Side-chain requirements of a minibinder against a Rotaria SCP domain-containing protein

The site on this SCP domain-containing protein from Rotaria posed a mixed chemical problem. Built largely from loops, it presented aromatic rings and methionines alongside basic side chains and exposed backbone, so a binder had to cover nonpolar surface while satisfying polar groups that would otherwise face water. All structures and binding effects described here were computed, and none was measured.

Target sequence: MYYFVTMLALCLLCYSSTTYGRRLKDSYHMLISSREASASQSSSFYGMNAKEKEIFALINNYRQQYGLPTLQASANLAYVAHTHAVDVVQNSPAVNGGNAHSWSNKGNWKPVIYTPDHRQAQLMWSKPSEISNYKYYGFEIAYGFGDYRDRDRTVDPVQSVNAWKNSPAHKDVIIQRGAFQNMPMKAMGVGIYKGFACVWFGQYLDTFPRPE

Starting binder sequence: MTPEEKKQNQLMGLLILYKEYKSEGGDKSAREYIKEDLEFQEENPDEDDEDLKIPGYSIDETTDELEKILNQ

The two are predicted to dock like this:
Amino acid sequence: MYYFVTMLALCLLCYSSTTYGRRLKDSYHMLISSREASASQSSSFYGMNAKEKEIFALINNYRQQYGLPTLQASANLAYVAHTHAVDVVQNSPAVNGGNAHSWSNKGNWKPVIYTPDHRQAQLMWSKPSEISNYKYYGFEIAYGFGDYRDRDRTVDPVQSVNAWKNSPAHKDVIIQRGAFQNMPMKAMGVGIYKGFACVWFGQYLDTFPRPE
Amino acid sequence: MTPEEKKQNQLMGLLILYKEYKSEGGDKSAREYIKEDLEFQEENPDEDDEDLKIPGYSIDETTDELEKILNQ
Repeated sequence: MYYFVTMLALCLLCYSSTTYGRRLKDSYHMLISSREASASQSSSFYGMNAKEKEIFALINNYRQQYGLPTLQASANLAYVAHTHAVDVVQNSPAVNGGNAHSWSNKGNWKPVIYTPDHRQAQLMWSKPSEISNYKYYGFEIAYGFGDYRDRDRTVDPVQSVNAWKNSPAHKDVIIQRGAFQNMPMKAMGVGIYKGFACVWFGQYLDTFPRPE
Repeated sequence: MTPEEKKQNQLMGLLILYKEYKSEGGDKSAREYIKEDLEFQEENPDEDDEDLKIPGYSIDETTDELEKILNQ
């Protein structure tokens, strides 16, 4: 059974400070300029928009601060992430005790009700192989504002990454702390839709055809 | 997937499951929690949900593999 707890309640309490977010945003601008030069050499950024690429770059910069290699930009994992972000906002799958890792019954996939007892986590981890060409498990972290469904705003990339960095469970996945040292991630894709963002990680490089 | 890729896939799932449990304040050891979870899955199969047991391993053998990862 697999999880990523959304930072909905904790993020709202922890991230009312604007000073923290502004400093990280300034650093992002430098990283994006460097990343854009590198990304012109890689078609695997296909399917990520500017804010999604910003999250991607911030996470890889954070990993590099701990001496870790950067993760591959995966078009398949980005497709999964974007599809899930749209589903969360449009279809509200977090019902009947489910959380933001849930998938509605409104798409062409097996629905998931991800509950505190972690039942159906394997259905959630199987979404990349179910709906994309990435034929391994994927693992998700997620972020949203309070009622992200009613927002006509997009996620602030700096704010979302800061939320994950300040959550020990999410931080350990991102920078491969403790037991994760021996089970490294190799690939990543990002999805944002309105007030919801998620990142999907994979243990293996994405060597599969792009989605669609 | 190769058998080794499948083994690593299942172990990553178990590792994340256990780490989530601990982050929520769980006090069971990895052996207690994961063995109980795998026994529950065996007793309560869900045709739409994949078992986290490593194919070809017993529940105890799967749990032993996770403990090796946790003790590194």

The binder had 72 residues, so every higher number belongs to the target. Its first helix laid M12, L15 and I16 against a patch formed by target F139, F180 and M183, while its second helix and the following loop met the target around R119 and Q122. Each trial was made from, and compared with, the best design so far, called the incumbent.

1. The edits I16L and E20Y were together predicted to be strongly damaging. In the binder's first helix, I16 had rested against target F139 and F180, and E20 had hydrogen-bonded to Y114 and H118. The variant could not be placed reliably. Altered branching or loss of the carboxylate might have been responsible, but the two were not separated.

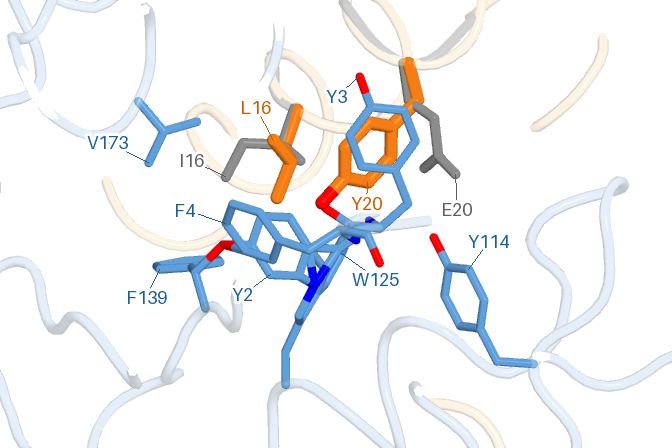
I16L and E20Y laid onto the incumbent's pose, with old side chains in gray, new ones in orange and target residues, including Y114, W125 and F139, in blue. Only one of the repeated predictions is pictured each time, with dashes for its possible hydrogen bonds; only those that persist from model to model count as bonds in the text.

2. Combining N9Q with L15A was predicted to be damaging. Both lay in the first helix, where N9 had touched target Y137 and L15 had covered A179, F180 and M183. No dependable complex emerged. Alanine would plausibly leave that nonpolar patch underfilled, although a contribution from N9Q could not be excluded.

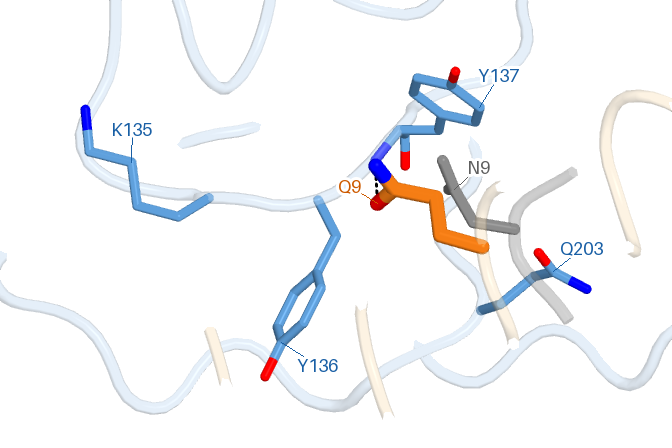
N9Q with target K135, Y136, Y137 and Q203.

3. For E50A with L70I, the prediction was severely damaging. Binder loop residue E50 had hydrogen-bonded to target Y137 and, through its own backbone, to Q122, whereas L70 in the third helix only grazed A179. Alanine would forfeit the side-chain bond, but with two edits and an uncertain binding mode, the cause remained open.

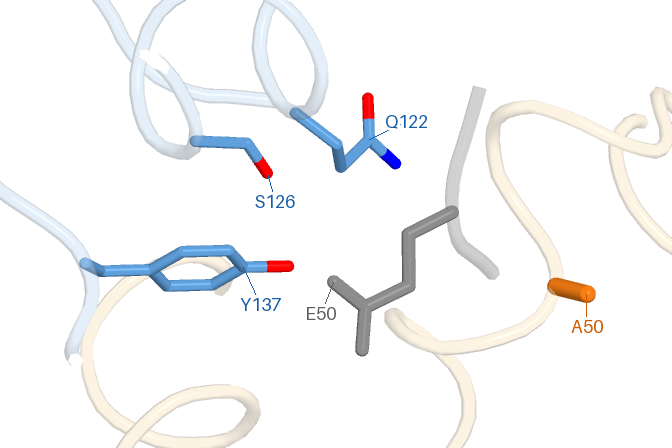
E50A laid onto the incumbent's pose, near target Q122, S126 and Y137.

4. Q10V and L15Y, both in the first helix, were predicted to be highly damaging as a pair. Valine could not reproduce the hydrogen bond from Q10 to target Y137, and tyrosine brought a larger ring to where leucine had met A179, F180 and M183. Either might explain why no convincing placement was found.

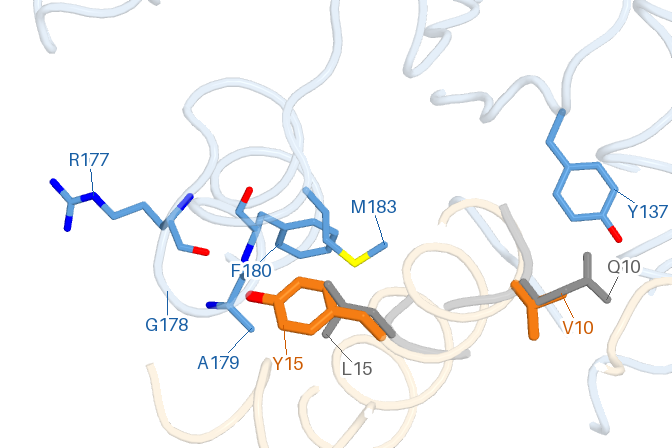
Q10V and L15Y overlaid on the incumbent's pose, with target residues including Y137, A179, F180 and M183.

5. L15Y alone was predicted to be strongly damaging. The binder again lacked a reliable position, so this edit sufficed without Q10V. The space against target A179, F180 and M183 probably suited a compact aliphatic group better than a rigid ring bearing a hydroxyl.

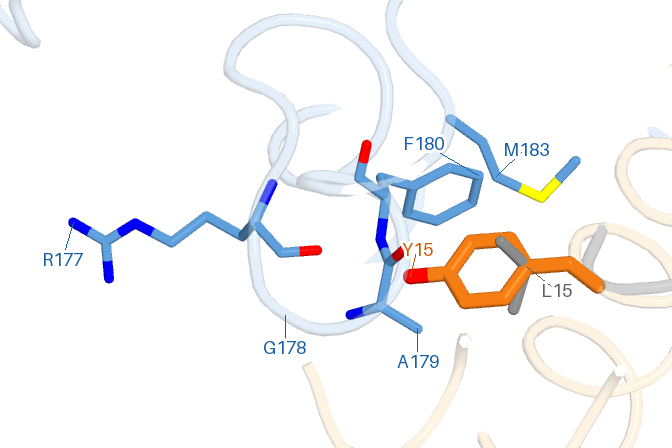
L15Y overlaid on the incumbent's pose, beside target R177, G178, A179, F180 and M183.

6. The loop edit D49Q was predicted to be advantageous and gave a new incumbent. Aspartate had hydrogen-bonded to the backbone of target Q120, Q122 and L123; glutamine kept the latter two partners and exchanged Q120 for R119. Its longer reach and ability both to donate and to accept hydrogen bonds may have suited this backbone. Elsewhere, binder L17 gained contact with target W125, and binder E24 bonded to H118.

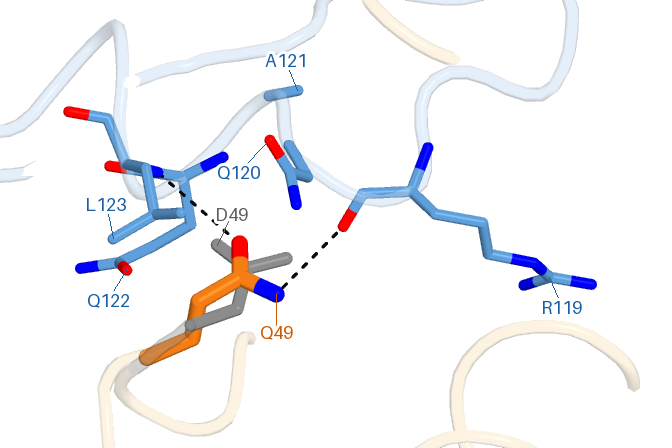
D49Q with the target segment from R119 to L123.

7. Q8K was predicted to be severely damaging. This first-helix residue had hydrogen-bonded to target Q203 through its own backbone, which lysine could in principle also do. The variant yielded no trustworthy interface, and the contacts did not explain the loss.

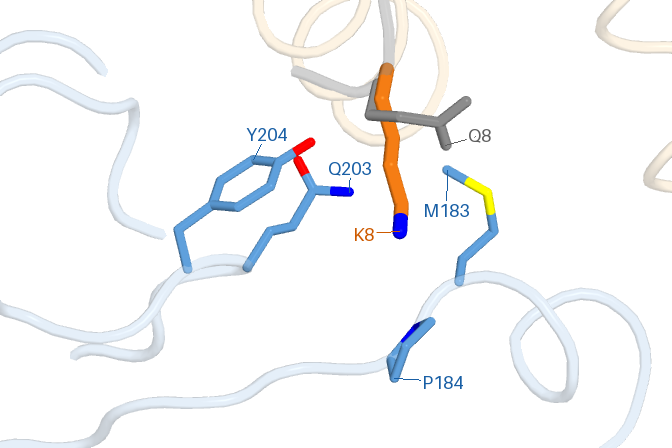
Q8K placed on the incumbent's pose, near target M183, P184, Q203 and Y204.

8. Pairing L11I with Q49D had a strongly damaging predicted effect. L11 in the first helix had only brushed target M183, while Q49 had bonded to the backbone of R119, Q122 and L123. The new contacts were uncertain. Restoring aspartate presumably surrendered the earlier gain, and β-branched isoleucine, less favorable in helices than leucine, may have added to the cost.

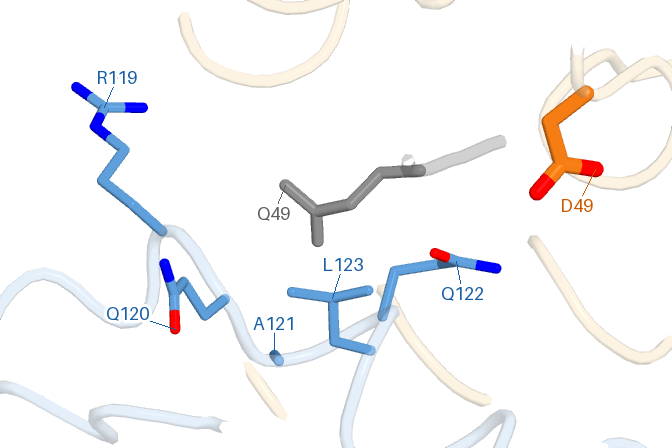
Q49D placed on the incumbent's pose, beside target residues R119 to L123.

9. The prediction for L11Y was highly damaging. Tyrosine lay against target M183 more fully than leucine had, but binder Q10 lost its hydrogen bond and packing with Y137, and binder L15 lost contact with A179. The ring appeared to gain local contact by disturbing the seating of the first helix.

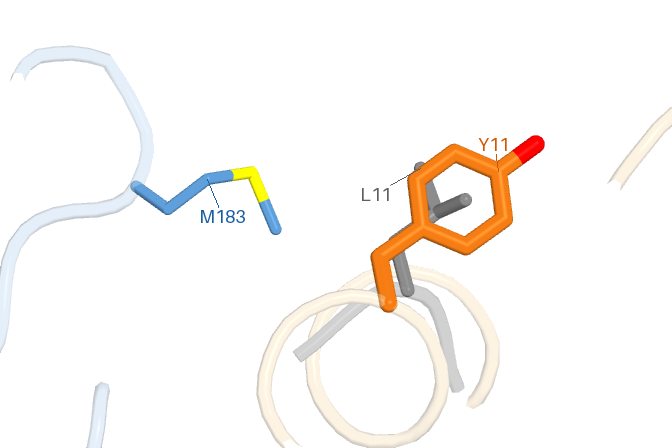
L11Y with target M183.

10. Together, E24M and E50Q were predicted to be strongly damaging. E24 in the first helix had hydrogen-bonded to target H118, and the backbone of binder E50 to Q122. Methionine would be a poor partner for histidine, and both edits removed negative charge near a partly basic surface. Without a credible complex, neither explanation could be confirmed.

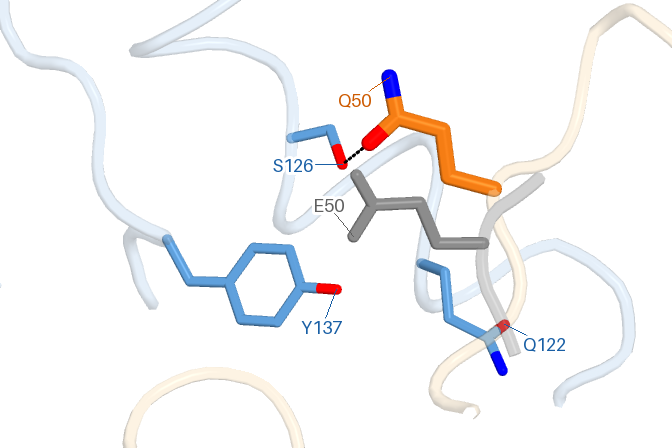
E50Q with target Q122, S126 and Y137.

11. D48W with L70I was predicted to be severely damaging. Binder loop residue D48 had formed a salt bridge with target K110, whereas L70 made marginal contact with A179. The binding mode was unresolved. Losing the charge pair was a plausible cause, although L70I had now appeared in two damaging variants and could not be cleared.

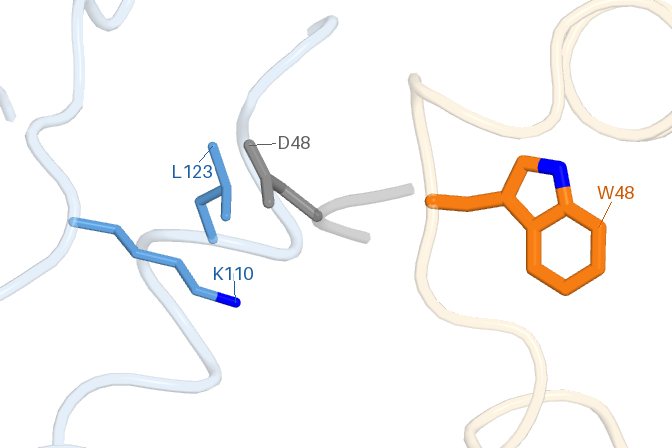
D48W laid onto the incumbent's pose, with target K110 and L123.

12. In the second helix, D37F was predicted to be advantageous, and it was carried forward. Aspartate's salt bridge with target R119 gave way to phenylalanine packing against both H118 and R119, and binder N9 gained a hydrogen bond to Q203. Histidine and arginine offer flat faces to an aromatic ring, which may have been worth more here than the ion pair.

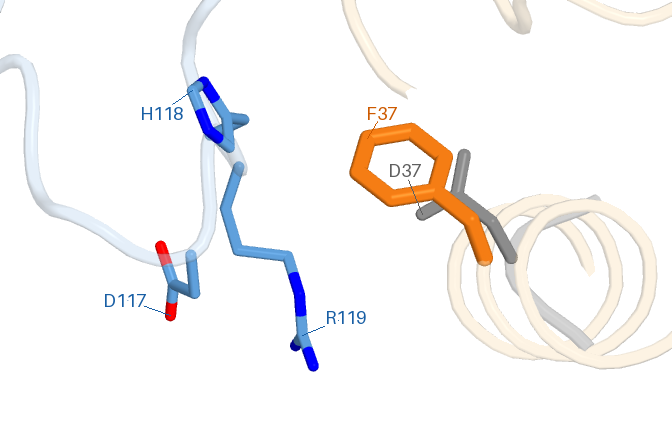
D37F with target D117, H118 and R119.

13. The first-helix edits N9Q and K19H were predicted to be advantageous, and both entered the incumbent. K19 had touched target F180; histidine kept that contact, reached A169 and D172, and hydrogen-bonded to the A169 backbone. Q9 retained asparagine's interactions with target Y137 but not its bonds to Q203. In the binder loop, D48 lost a backbone bond to K110, and Q49 its bonds to the Q122 and L123 backbone. Histidine's broader contact might have outweighed these losses, but neither edit was tested alone.

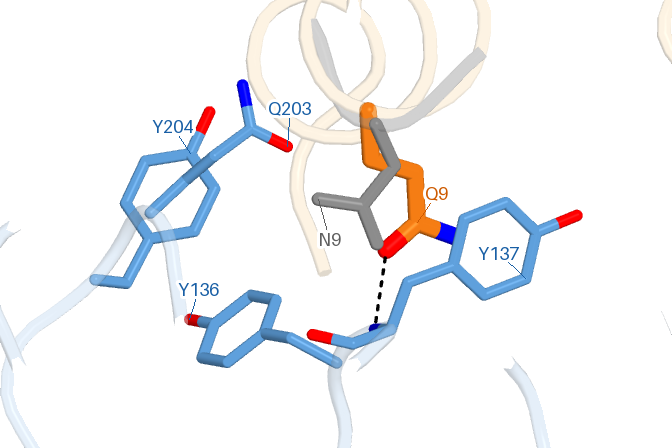
N9Q with target Y136, Y137, Q203 and Y204.

14. L52Y was predicted to be tolerated, with essentially no change, and the incumbent stayed. This loop position still lay against target Q122 and W125, and tyrosine added hydrogen bonds to the backbone of R119, A121 and Q122. However, binder E20 lost its bonds to Y114 and H118, and binder D48 traded its K110 salt bridge for a backbone bond. Gains and losses apparently cancelled.

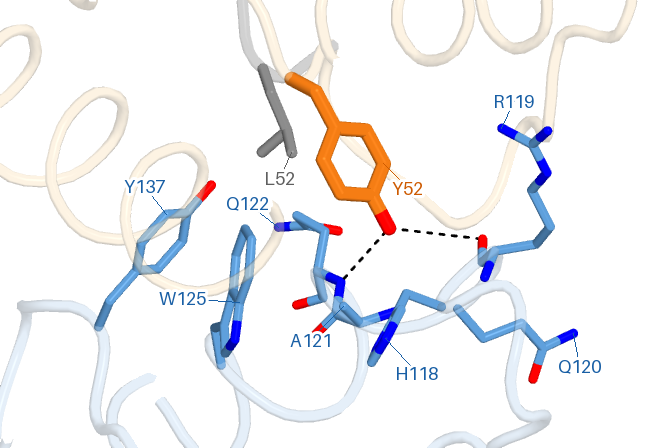
L52Y with target residues including R119, A121, Q122 and W125.

15. In the prediction, F40E was tolerated but neutral, so it was not retained. Glutamate rested against target R119 as phenylalanine had, forming no salt bridge. The backbone of binder F37 gained a bond to R119, while binder E20 lost its bond to Y114. This second-helix position seemed not to require a ring.

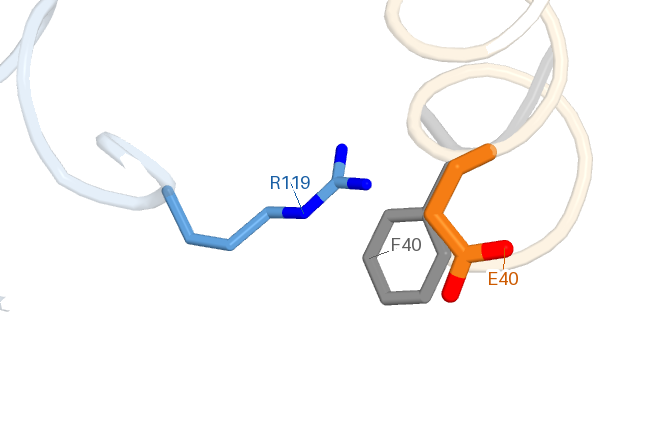
F40E with target R119.

The best design overall was that of trial 13, which carried N9Q, K19H, D37F and D49Q and was predicted to be far better than the start.

Final binder sequence: MTPEEKKQQQLMGLLILYHEYKSEGGDKSAREYIKEFLEFQEENPDEDQEDLKIPGYSIDETTDELEKILNQ

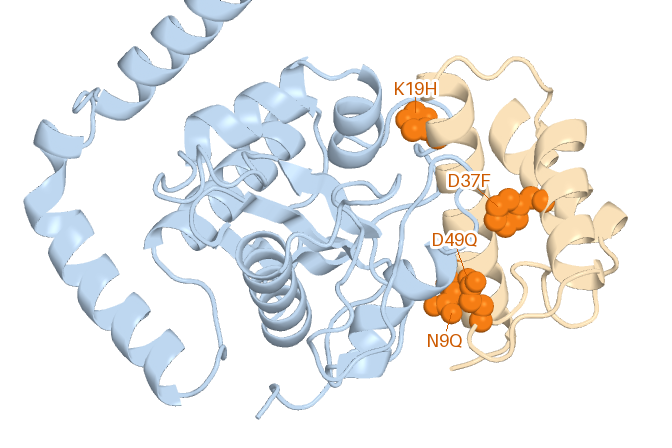
The final complex, with the target in pale blue, the binder in pale orange and the side chains that differ from the start as orange spheres.

The predictions favored a first helix presenting nonpolar M12, L15 and I16 to the target patch around F139, F180 and M183, although M12 was never varied. Polar binder residues flanked this core: Q9 and Q10 at target Y137, H19 at A169, and acidic E20 and E24 at H118, with the evidence for each coming from paired edits. Single edits supported an aromatic ring at binder position 37, against target H118 and R119, and glutamine at 49, beside the R119 backbone. The favored design also kept acidic D48 and E50 facing target K110 and Y137, while binder positions 40 and 52 accepted glutamate and tyrosine, respectively. The predictions disfavored tyrosine at binder positions 11 and 15, lysine at 8, and every pair of edits that removed a carboxylate from 20, 24, 48 or 50.